A binder for this site on a pectinesterase inhibitor domain-containing protein from Cuscuta faced a mixed chemical problem. The largely helical surface presented aspartates, small polar side chains and exposed backbone alongside a tyrosine and a methionine. Covering it meant burying nonpolar atoms while compensating polar groups for the water they lost.

The target sequence was: MMIIFILFVASDPPLLVHSEKIIHPVLRGKKSTDNDGMGGDGGGNASLKKICEATEDAKLCVSTIFPLLKRRGGATTVQAVLEAGINASYELAKVGNAMAKKLAMGPTGGSEVKDCQGSFDDALYNINQTIEALKSQDVGTMNSMLSAVVSDMSDCDSSLAGNGSPLTNIGDKLANVTSICLGIVSQMEG

The starting antibody Fv was: VH: EVQLQQSGAELVRAGSSVKMSCKASGYDFTKYFMNWVKQRPGQGLEWIGYIRTYTGRAKYNEKFKGKTTLTVDKSSSTAYMQLRSLTSEDSAVYFCARFDPSSKDAPDTYWGQGTTLTVSS VL: DISMTQGTSSLSARLGDRVTISCRASQDINNNVNWYQQKPDGTVSLLIYYSSKLQSGVPSRFSGSGSGTDYSLTISTLEQEDIATYFCQQDLGMKWTFGGGTKLEIK

A model of the two together, with the target as the first chain:
């Protein structure tokens, strides 16, 4: 499956937050006092909220994935939501890797930053393997590789302990989005 | 066919270091990770770590950090493990094991024959 | 870190018996468990991967089952060549942990 959103995240961040918020305008006009967690708005957005409710951070799940689904169009399925989440993880890993490379070449680049750069390289590899596993519905590989990404960011954070690097922030975001993807993978039940 | 040929038995003095090898053949060495496993006499299997053969980056069991260094030579398709500050606790058989990171639907894990290390006082 | 516990370190059974070896993970590992056989000569080989999938070339009398934290290996009809030590191993996140092993003896 294509990594469509890498181009959006790289070139136009505001479009990342502009996803299909409106699934059934008529239903929303009727009074949105029903279930505000999942459902009420129609298929796409209601389906996303339901899928995200089963993750560790439903709010982050919706805010991260909704913009990506809006740009894509089509039905909101578990697979479409997962693809969007994996793409978001991949973009975060690319940004973190680029930041680490720049810092490693600078005067503050030490072994800690170079080790963390390696962790982002490992994360990129692991996310790419997840993308391939999604094509074949290999749930076992997806679980294992996404869990490895979370561990890679923990390794980076440990390498940087006490240094206050901006890499910690991007690593934490990657770990959190990746954990959301793990919650979505568990819903594939292939 | 896939083969992992490990170096021969080692008898070394306590306090010294040793470096053992695992030579791979029959496949693209850089597409697989190499794991290392320790087994003391009459004991179970204990994971040491793995190395990503393309990048040379290793991940270690916390117990073995500081004790071991994993490396690779891509040009000879060979993985290495160095143990330092040897004690009698390091006397064991050490295995290399190829790991396919890309699929749980078609396993591709092969083990070497093991290298016996004996650490003398 | 994830630990793996095999409840029995040694097991005796007769030829033809059905043998089950259990393994418990300290947390849910989502079927990321493999089973290995180590023959008396030290040779280690994969039997079962991803909880229940049979490795090519392994006799069909071997099977694996389980989910969550609890997994098992079953030999439906024990044969002489099955004298070995059996290890479960988790590989979630590509970090391996082995169970303590179960030595299987005929008698």
């Amino acid at each position: 499956m294509m990594i469509i959103f890498i181009l959006f995240v790289a070139s136009d961040p505001p479009l990342l937050v502009h996803s299909e918020k409106i699934i059934h305008p008529v239903l929303r006009g009727k009074k949105s006092t029903d279930n505000d967690g999942m459902g009420g708005d129609g298929g796409g957005n209601a389906s996303l909220k339901k899928i995200c409710e089963a993750t560790e951070d439903a709010k982050l799940c919706v805010s991260t994935i909704f913009p990506l689904l809006k740009r894509r169009g089509g039905a909101t399925t578990v697979q479409a939501v997962l693809e969007a989440g994996i793409n978001a993880s991949y973009e975060l890993a690319k940004v973190g890797n680029a930041m680490a490379k720049k810092l490693a070449m600078g005067p503050t680049g030490g072994s800690e930053v170079k080790d963390c750069q390696g962790s982002f390289d490992d994360a990129l590899y692991n996310i790419n393997q997840t993308i391939e596993a999604l094509k074949s519905q290999d749930v076992g590989t997806m679980n294992s590789m996404l869990s490895a990404v979370v561990s890679d960011m923990s390794d980076c954070d440990s390498s940087l302990a006490g240094n206050g690097s901006p890499l910690t922030n991007i690593g934490d975001k990657l770990a959190n989005v990746t954990s959301i993807c793990l919650g979505i993978v568990s819903q594939m039940e292939g | 066919e896939v083969q992992l040929q490990q170096s021969g038995a080692e008898l070394v003095r306590a306090g010294s270091s040793v470096k053992m090898s695992c030579k791979a053949s029959g496949y693209d060495f850089t597409k697989y990770f190499m794991n290392w496993v320790k087994q003391r006499p009459g004991q179970g299997l204990e994971w040491i770590g793995y190395i990503r053969t393309y990048t040379g980056r290793a991940k270690y069991n916390e117990k073995f950090k500081g004790k071991t260094t994993l490396t690779v030579d891509k040009s000879s398709s060979t993985a290495y493990m160095q143990l330092r500050s040897l004690t009698s606790e390091d006397s064991a058989v050490y295995f290399c094991a190829r790991f396919d990171p890309s699929s749980k639907d078609a396993p591709d894990t092969y083990w070497g024959q093991g290298t016996t290390l004996t650490v003398s006082s | 870190d994830i630990s793996m516990t095999q409840g029995t370190s040694s097991l005796s059974a007769r030829l033809g018996d059905r043998v089950t070896i259990s393994c418990r993970a300290s947390q849910d590992i989502n079927n990321n468990v493999n089973w290995y056989q180590q023959k008396p000569d030290g040779t280690v080989s994969l039997l079962i991967y991803y909880s229940s999938k049979l490795q090519s070339g392994v006799p069909s009398r071997f099977s694996g089952s389980g989910s969550g934290t609890d997994y098992s290996l079953t030999i439906s009809t024990l044969e002489q060549e099955d004298i070995a030590t059996y290890f479960c191993q988790q590989d979630l996140g590509m970090k391996w942990t082995f169970g303590g092993g179960t030595k299987l003896e005929i008698k």

All structures and outcomes here came from computational prediction, and none from an assay. Binder residues carry H: or L: for the heavy or light chain, target residues carry no prefix, and numbering is sequential along each chain. Each variant was built on, and compared with, the best design so far, called the incumbent.

## Variant 1: H:Phe33Arg + H:Ser103Asp

In the starting design, H:Phe33 rested against Tyr125 and H:Ser103 hydrogen-bonded to Asp138. With arginine and aspartate in their places, the binder was predicted to bind far more weakly.

No reliable pose emerged. Losing an aromatic contact and placing a carboxylate near Asp138 were both plausible costs, but they could not be separated.

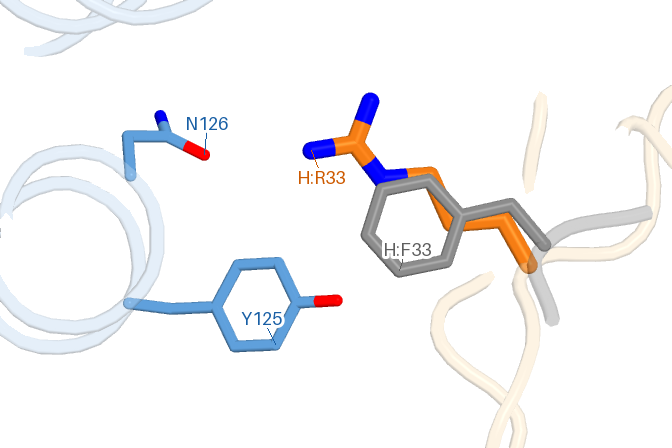
H:Phe33Arg is laid onto the earlier pose near Tyr125 and Asn126, with the old side chain gray, the new one orange and target residues blue. Each close-up shows one of several predicted models, with close polar atoms joined by dashes; only those that persist from model to model count as bonds in the text.

## Variant 2: L:Asn30Arg

L:Asn30, in the first light-chain loop, lay against Asn143. Substituting arginine improved predicted binding, and this variant became the incumbent.

The arginine kept that contact, reached Leu182, and hydrogen-bonded to Asn143, Ser186 and the Leu182 backbone. Elsewhere, H:Arg57 settled against Asp122. The length and hydrogen-bond donors of L:Arg30 probably let it engage groups beyond the reach of asparagine.

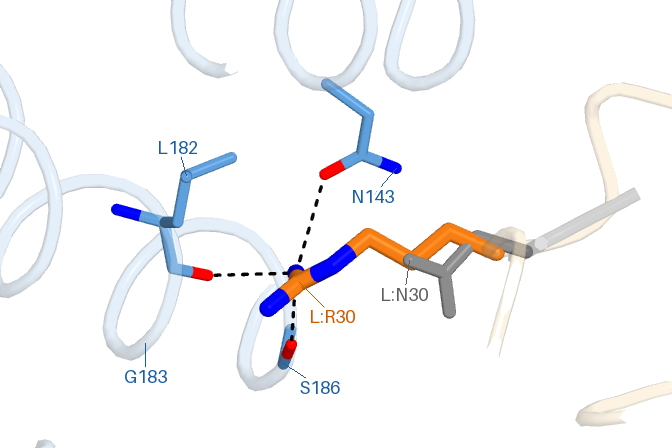
L:Asn30Arg is shown with Asn143, Leu182, Gly183 and Ser186.

## Variant 3: H:Thr55Ser + H:Lys104Asn

H:Thr55 had no persistent target contact, whereas H:Lys104 touched Gly140 and Thr141 and bonded through its backbone to Asp138 and Thr141. Carrying both substitutions, the modelled complex appeared more stable, and they joined L:Arg30 in a new incumbent.

H:Ser55 remained unengaged, and H:Asn104 only grazed Ser136. L:Asn32 now met Gly140 and bonded to its backbone, while the L:Arg30 backbone bonded to Asn143. H:Lys59 lost its salt bridge to Asp122. Better seating of the light chain may have explained the gain, though neither substitution could be credited alone.

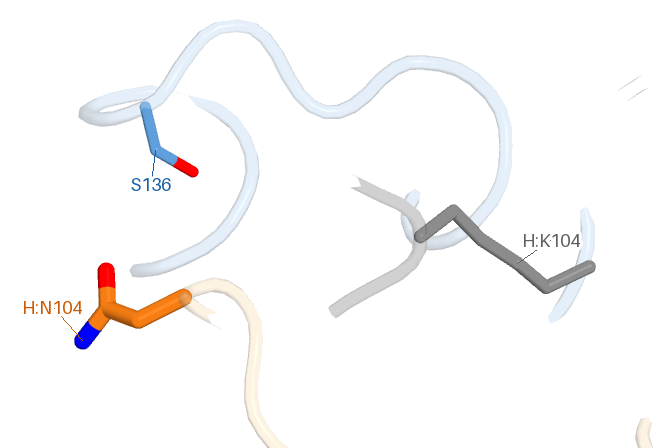
H:Lys104Asn is shown near Ser136, with the old binder laid onto the new pose.

## Variant 4: H:Arg57Asn + L:Tyr50His

H:Arg57 lay against Gly118 and formed a salt bridge with Asp122. L:Tyr50 covered Val139 and Gly140 and hydrogen-bonded to Glu189. Predicted binding after the two substitutions was far weaker.

H:Asn57 offered Asp122 a neutral hydrogen bond, L:His50 retained only Gly140, and several contacts elsewhere rearranged. The shorter side chains had given up a charge pair and the link to Glu189, either of which may have mattered.

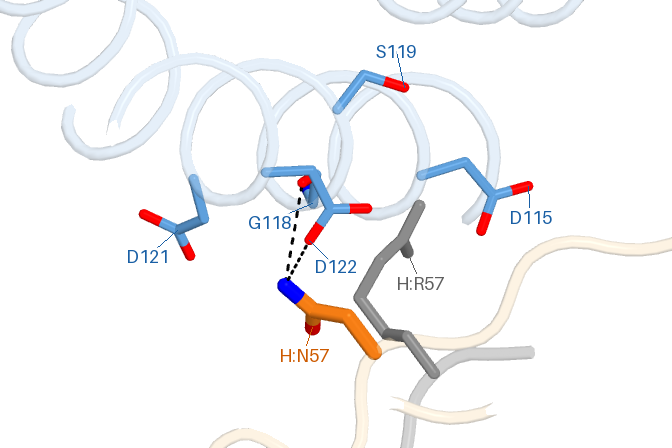
H:Arg57Asn is shown with Asp115, Gly118, Ser119, Asp121 and Asp122.

## Variant 5: L:Tyr50Glu + L:Leu92Val

This pair replaced the tyrosine bonded to Glu189 and the leucine lying across Asn143 and Ser147. As modelled, it appeared to impair binding severely.

The binder could not be placed with confidence. Glutamate may have been repelled by Glu189 or Asp138, and the shorter valine may have covered less surface.

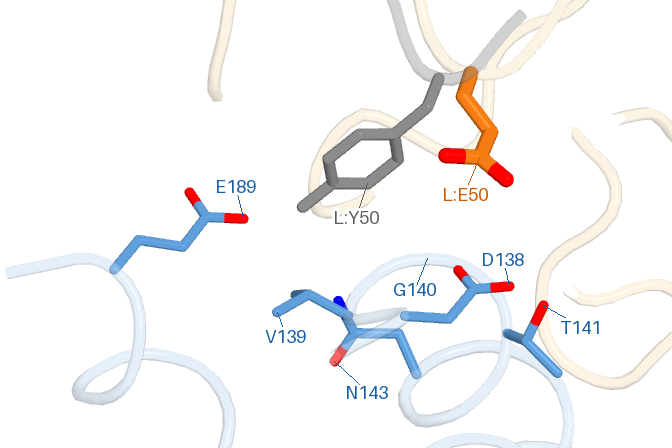
L:Tyr50Glu is shown among target residues including Asp138, Val139, Gly140 and Glu189.

## Variant 6: H:Lys31Asp + H:Arg52Leu

H:Lys31 merely brushed Tyr125, while H:Arg52 formed a salt bridge with Asp122 and a hydrogen bond with Asn126. The doubly substituted binder was expected to bind far more weakly than the incumbent.

Its pose was uncertain. Leucine could supply neither polar interaction, and both substitutions made the binder less positive opposite an acidic surface, a likely penalty.

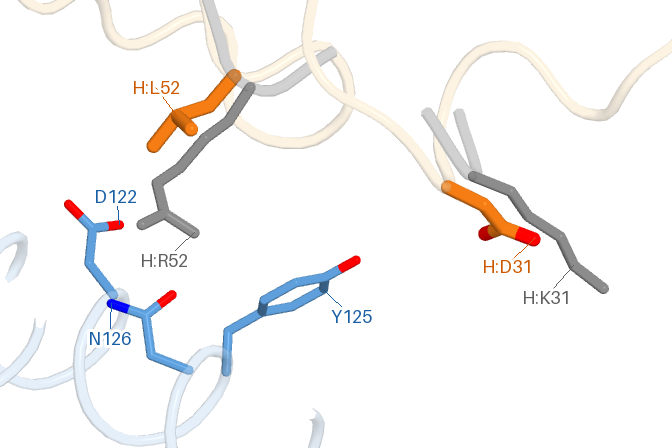
H:Arg52Leu + H:Lys31Asp is laid onto the earlier pose beside Asp122, Tyr125 and Asn126.

## Variant 7: H:Phe33Tyr

This substitution added a hydroxyl to the ring that rested on Tyr125. It made predicted binding worse.

The tyrosine kept the ring contact and gained a hydrogen bond to Asn126. However, H:Pro101 left Tyr125, and a bond from the L:Gly93 backbone to Ser144 disappeared. Accommodating the hydroxyl apparently cost more elsewhere than the new bond repaid.

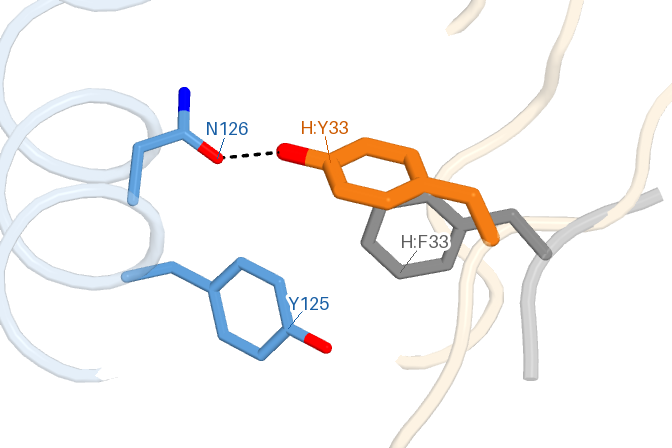
H:Phe33Tyr is shown with Tyr125 and Asn126.

## Variant 8: H:Arg52Asn + L:Arg30Lys

H:Arg52 engaged Asp122 and Asn126, and L:Arg30 spanned Asn143, Leu182 and Ser186. With both replaced, the computed complex appeared far less stable.

No dependable arrangement was found. Asparagine lacked the charge to pair with Asp122, while lysine kept its charge but lacked arginine's broad array of donors. Either deficit could have contributed.

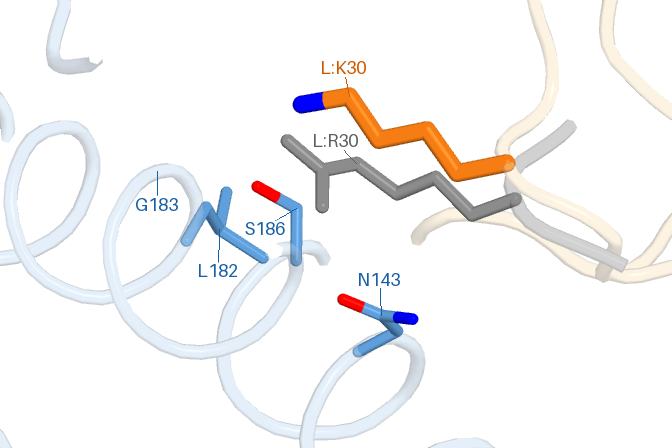
L:Arg30Lys is shown with Asn143, Leu182, Gly183 and Ser186.

## Variant 9: L:Met94Asn

L:Met94 nestled against Met145, with its backbone bonded to Ser144. Binding after the change to asparagine was predicted to be far weaker.

L:Asn94 hydrogen-bonded to Ser144 but no longer touched Met145. H:Pro101 shifted from Tyr125 to Met145, H:Tyr54 lost Tyr125, and L:Asn32 lost its bond to Gly140. A short amide seemed a poor replacement for nonpolar contact between methionines.

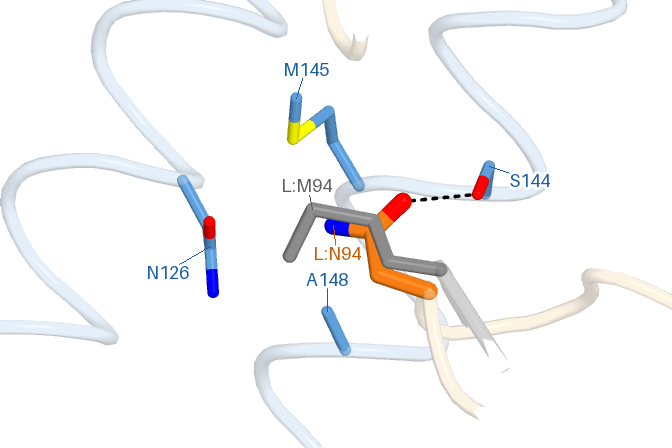
L:Met94Asn is shown with Asn126, Ser144, Met145 and Ala148.

## Variant 10: L:Gly93Thr

L:Gly93 used its backbone to hydrogen-bond with Ser144, including that residue's main chain. Modelling threonine here indicated a large loss of binding.

The new contacts could not be established. A branched side chain may have obstructed the close approach or disfavored a loop conformation open to glycine.

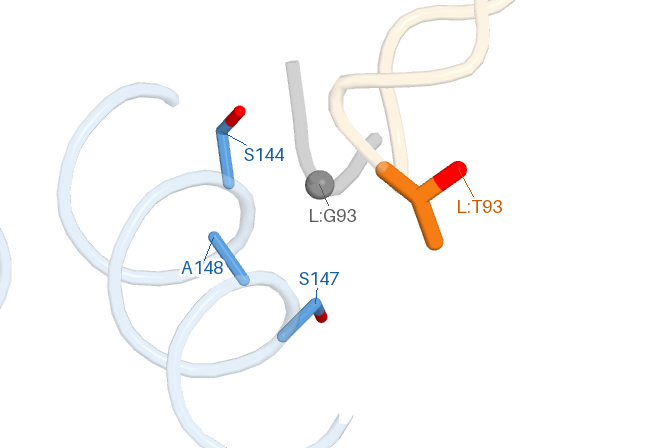
L:Gly93Thr is laid onto the earlier pose near Ser144, Ser147 and Ala148.

## Variant 11: H:Ser102Asp + L:Gly93Arg

H:Ser102 made only glancing contact with Gln129, Asp138 and Thr141, while L:Gly93 held Ser144. With both substituted, the binder was predicted to bind far more weakly than the incumbent.

Its placement remained unresolved. Crowding at L:93 would fit the threonine result, although repulsion between H:Asp102 and Asp138 was also possible.

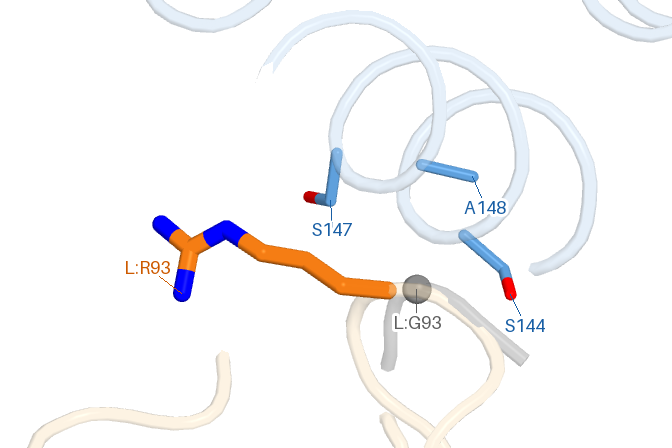
L:Gly93Arg is laid onto the earlier pose near Ser144, Ser147 and Ala148.

## Variant 12: H:Lys59His + L:Met94Asn

H:Lys59 formed salt bridges with Asp152 and Asp155, and L:Met94 contacted Met145. Replacing them made computed binding far worse.

No trustworthy pose resulted. Histidine, mostly neutral, was unlikely to sustain those bridges, but L:Met94Asn had been very costly alone, so the histidine's share was unknown.

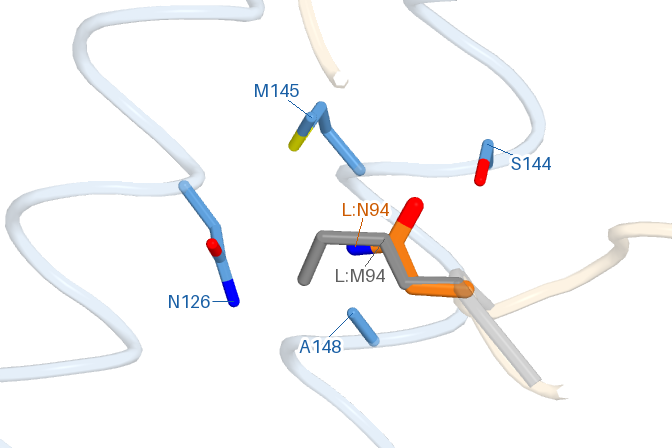
L:Met94Asn is laid onto the earlier pose with Asn126, Ser144, Met145 and Ala148.

## Variant 13: H:Arg52Trp

Here the arginine serving Asp122 and Asn126 was the only residue changed. Carrying tryptophan, the modelled complex appeared far less stable.

Its geometry was indeterminate. The indole's bulk may have interfered, but loss of the salt bridge was an explanation that also fitted the leucine and asparagine variants.

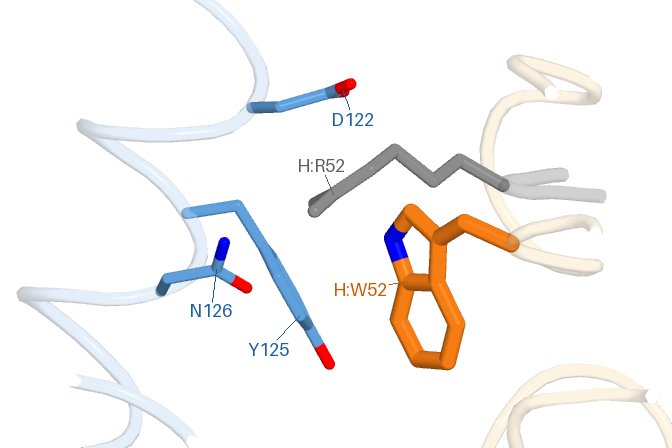
H:Arg52Trp is shown with Asp122, Tyr125 and Asn126.

## Variant 14: H:Arg57His

H:Arg57 lay along Gly118 and paired with Asp122. Predicted binding after substitution by histidine was far weaker.

Histidine retained Gly118 but lost Asp122, and L:Asn32 disengaged from Gly140 and Asn143. New links from H:Lys59 to Ser119 and from L:Lys95 to Asp155 did not compensate. As with asparagine at this position, the missing charge pair was a likely cause.

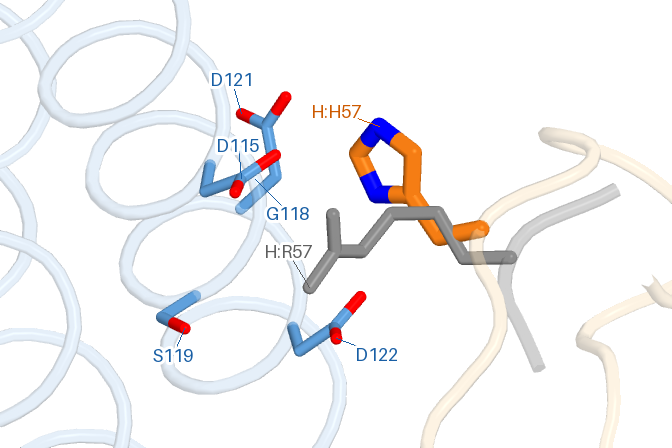
H:Arg57His is shown with Asp115, Gly118, Ser119, Asp121 and Asp122.

## Variant 15: H:Tyr54Ser + H:Lys59Glu

H:Tyr54 leaned on Tyr125, and H:Lys59 bridged Asp152 and Asp155. The substitutions together appeared to impair modelled binding greatly.

The prediction settled on no clear pose. Charge reversal beside the aspartates was probably unfavorable, though its effect could not be separated from removal of the aromatic ring.

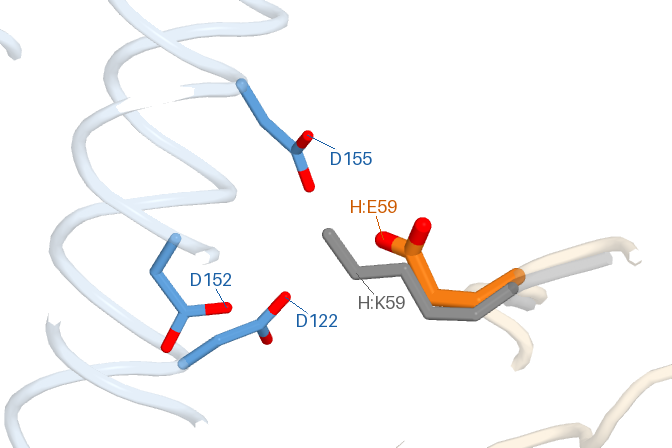
H:Lys59Glu is laid onto the earlier pose beside Asp122, Asp152 and Asp155.

## The resulting design

The best design was variant 3, carrying L:Asn30Arg + H:Thr55Ser + H:Lys104Asn. It was predicted to bind far better than the starting Fv, with a confidently modelled interface.

Its sequence was: VH: EVQLQQSGAELVRAGSSVKMSCKASGYDFTKYFMNWVKQRPGQGLEWIGYIRTYSGRAKYNEKFKGKTTLTVDKSSSTAYMQLRSLTSEDSAVYFCARFDPSSNDAPDTYWGQGTTLTVSS VL: DISMTQGTSSLSARLGDRVTISCRASQDIRNNVNWYQQKPDGTVSLLIYYSSKLQSGVPSRFSGSGSGTDYSLTISTLEQEDIATYFCQQDLGMKWTFGGGTKLEIK

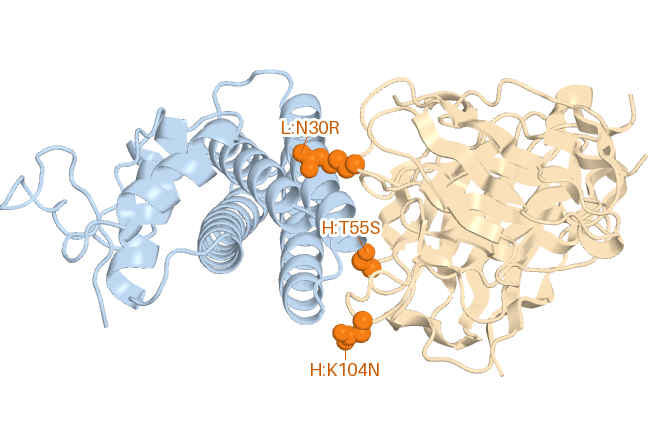
The final complex is shown with the target pale blue, the binder pale orange and the side chains that differ from the start as orange spheres.

## What the predictions favored

Opposite the acidic patch, the predictions favored long cationic side chains: H:Arg52 and H:Arg57 at Asp122 and, on less direct evidence, H:Lys59 at Asp152 and Asp155. Arginine also suited L:30, where it reached neutral hydrogen-bond partners. H:Ser55 and H:Asn104 were supported only as a pair.

Between these regions, the models favored close fit and nonpolar contact. H:Phe33, H:Tyr54 and H:Pro101 gathered around Tyr125, L:Met94 met Met145, and glycine at L:93 brought the backbone up to Ser144. L:Tyr50 and L:Leu92 covered neighboring surface, although neither was changed alone.

The predictions argued against neutralizing the arginines at Asp122, adding a side chain at L:93, or making L:94 short and polar. New carboxylates near this acidic face also looked unfavorable, though each came with another substitution. Even an added hydrogen bond, as at H:33, was no advantage when established contacts were lost alongside it.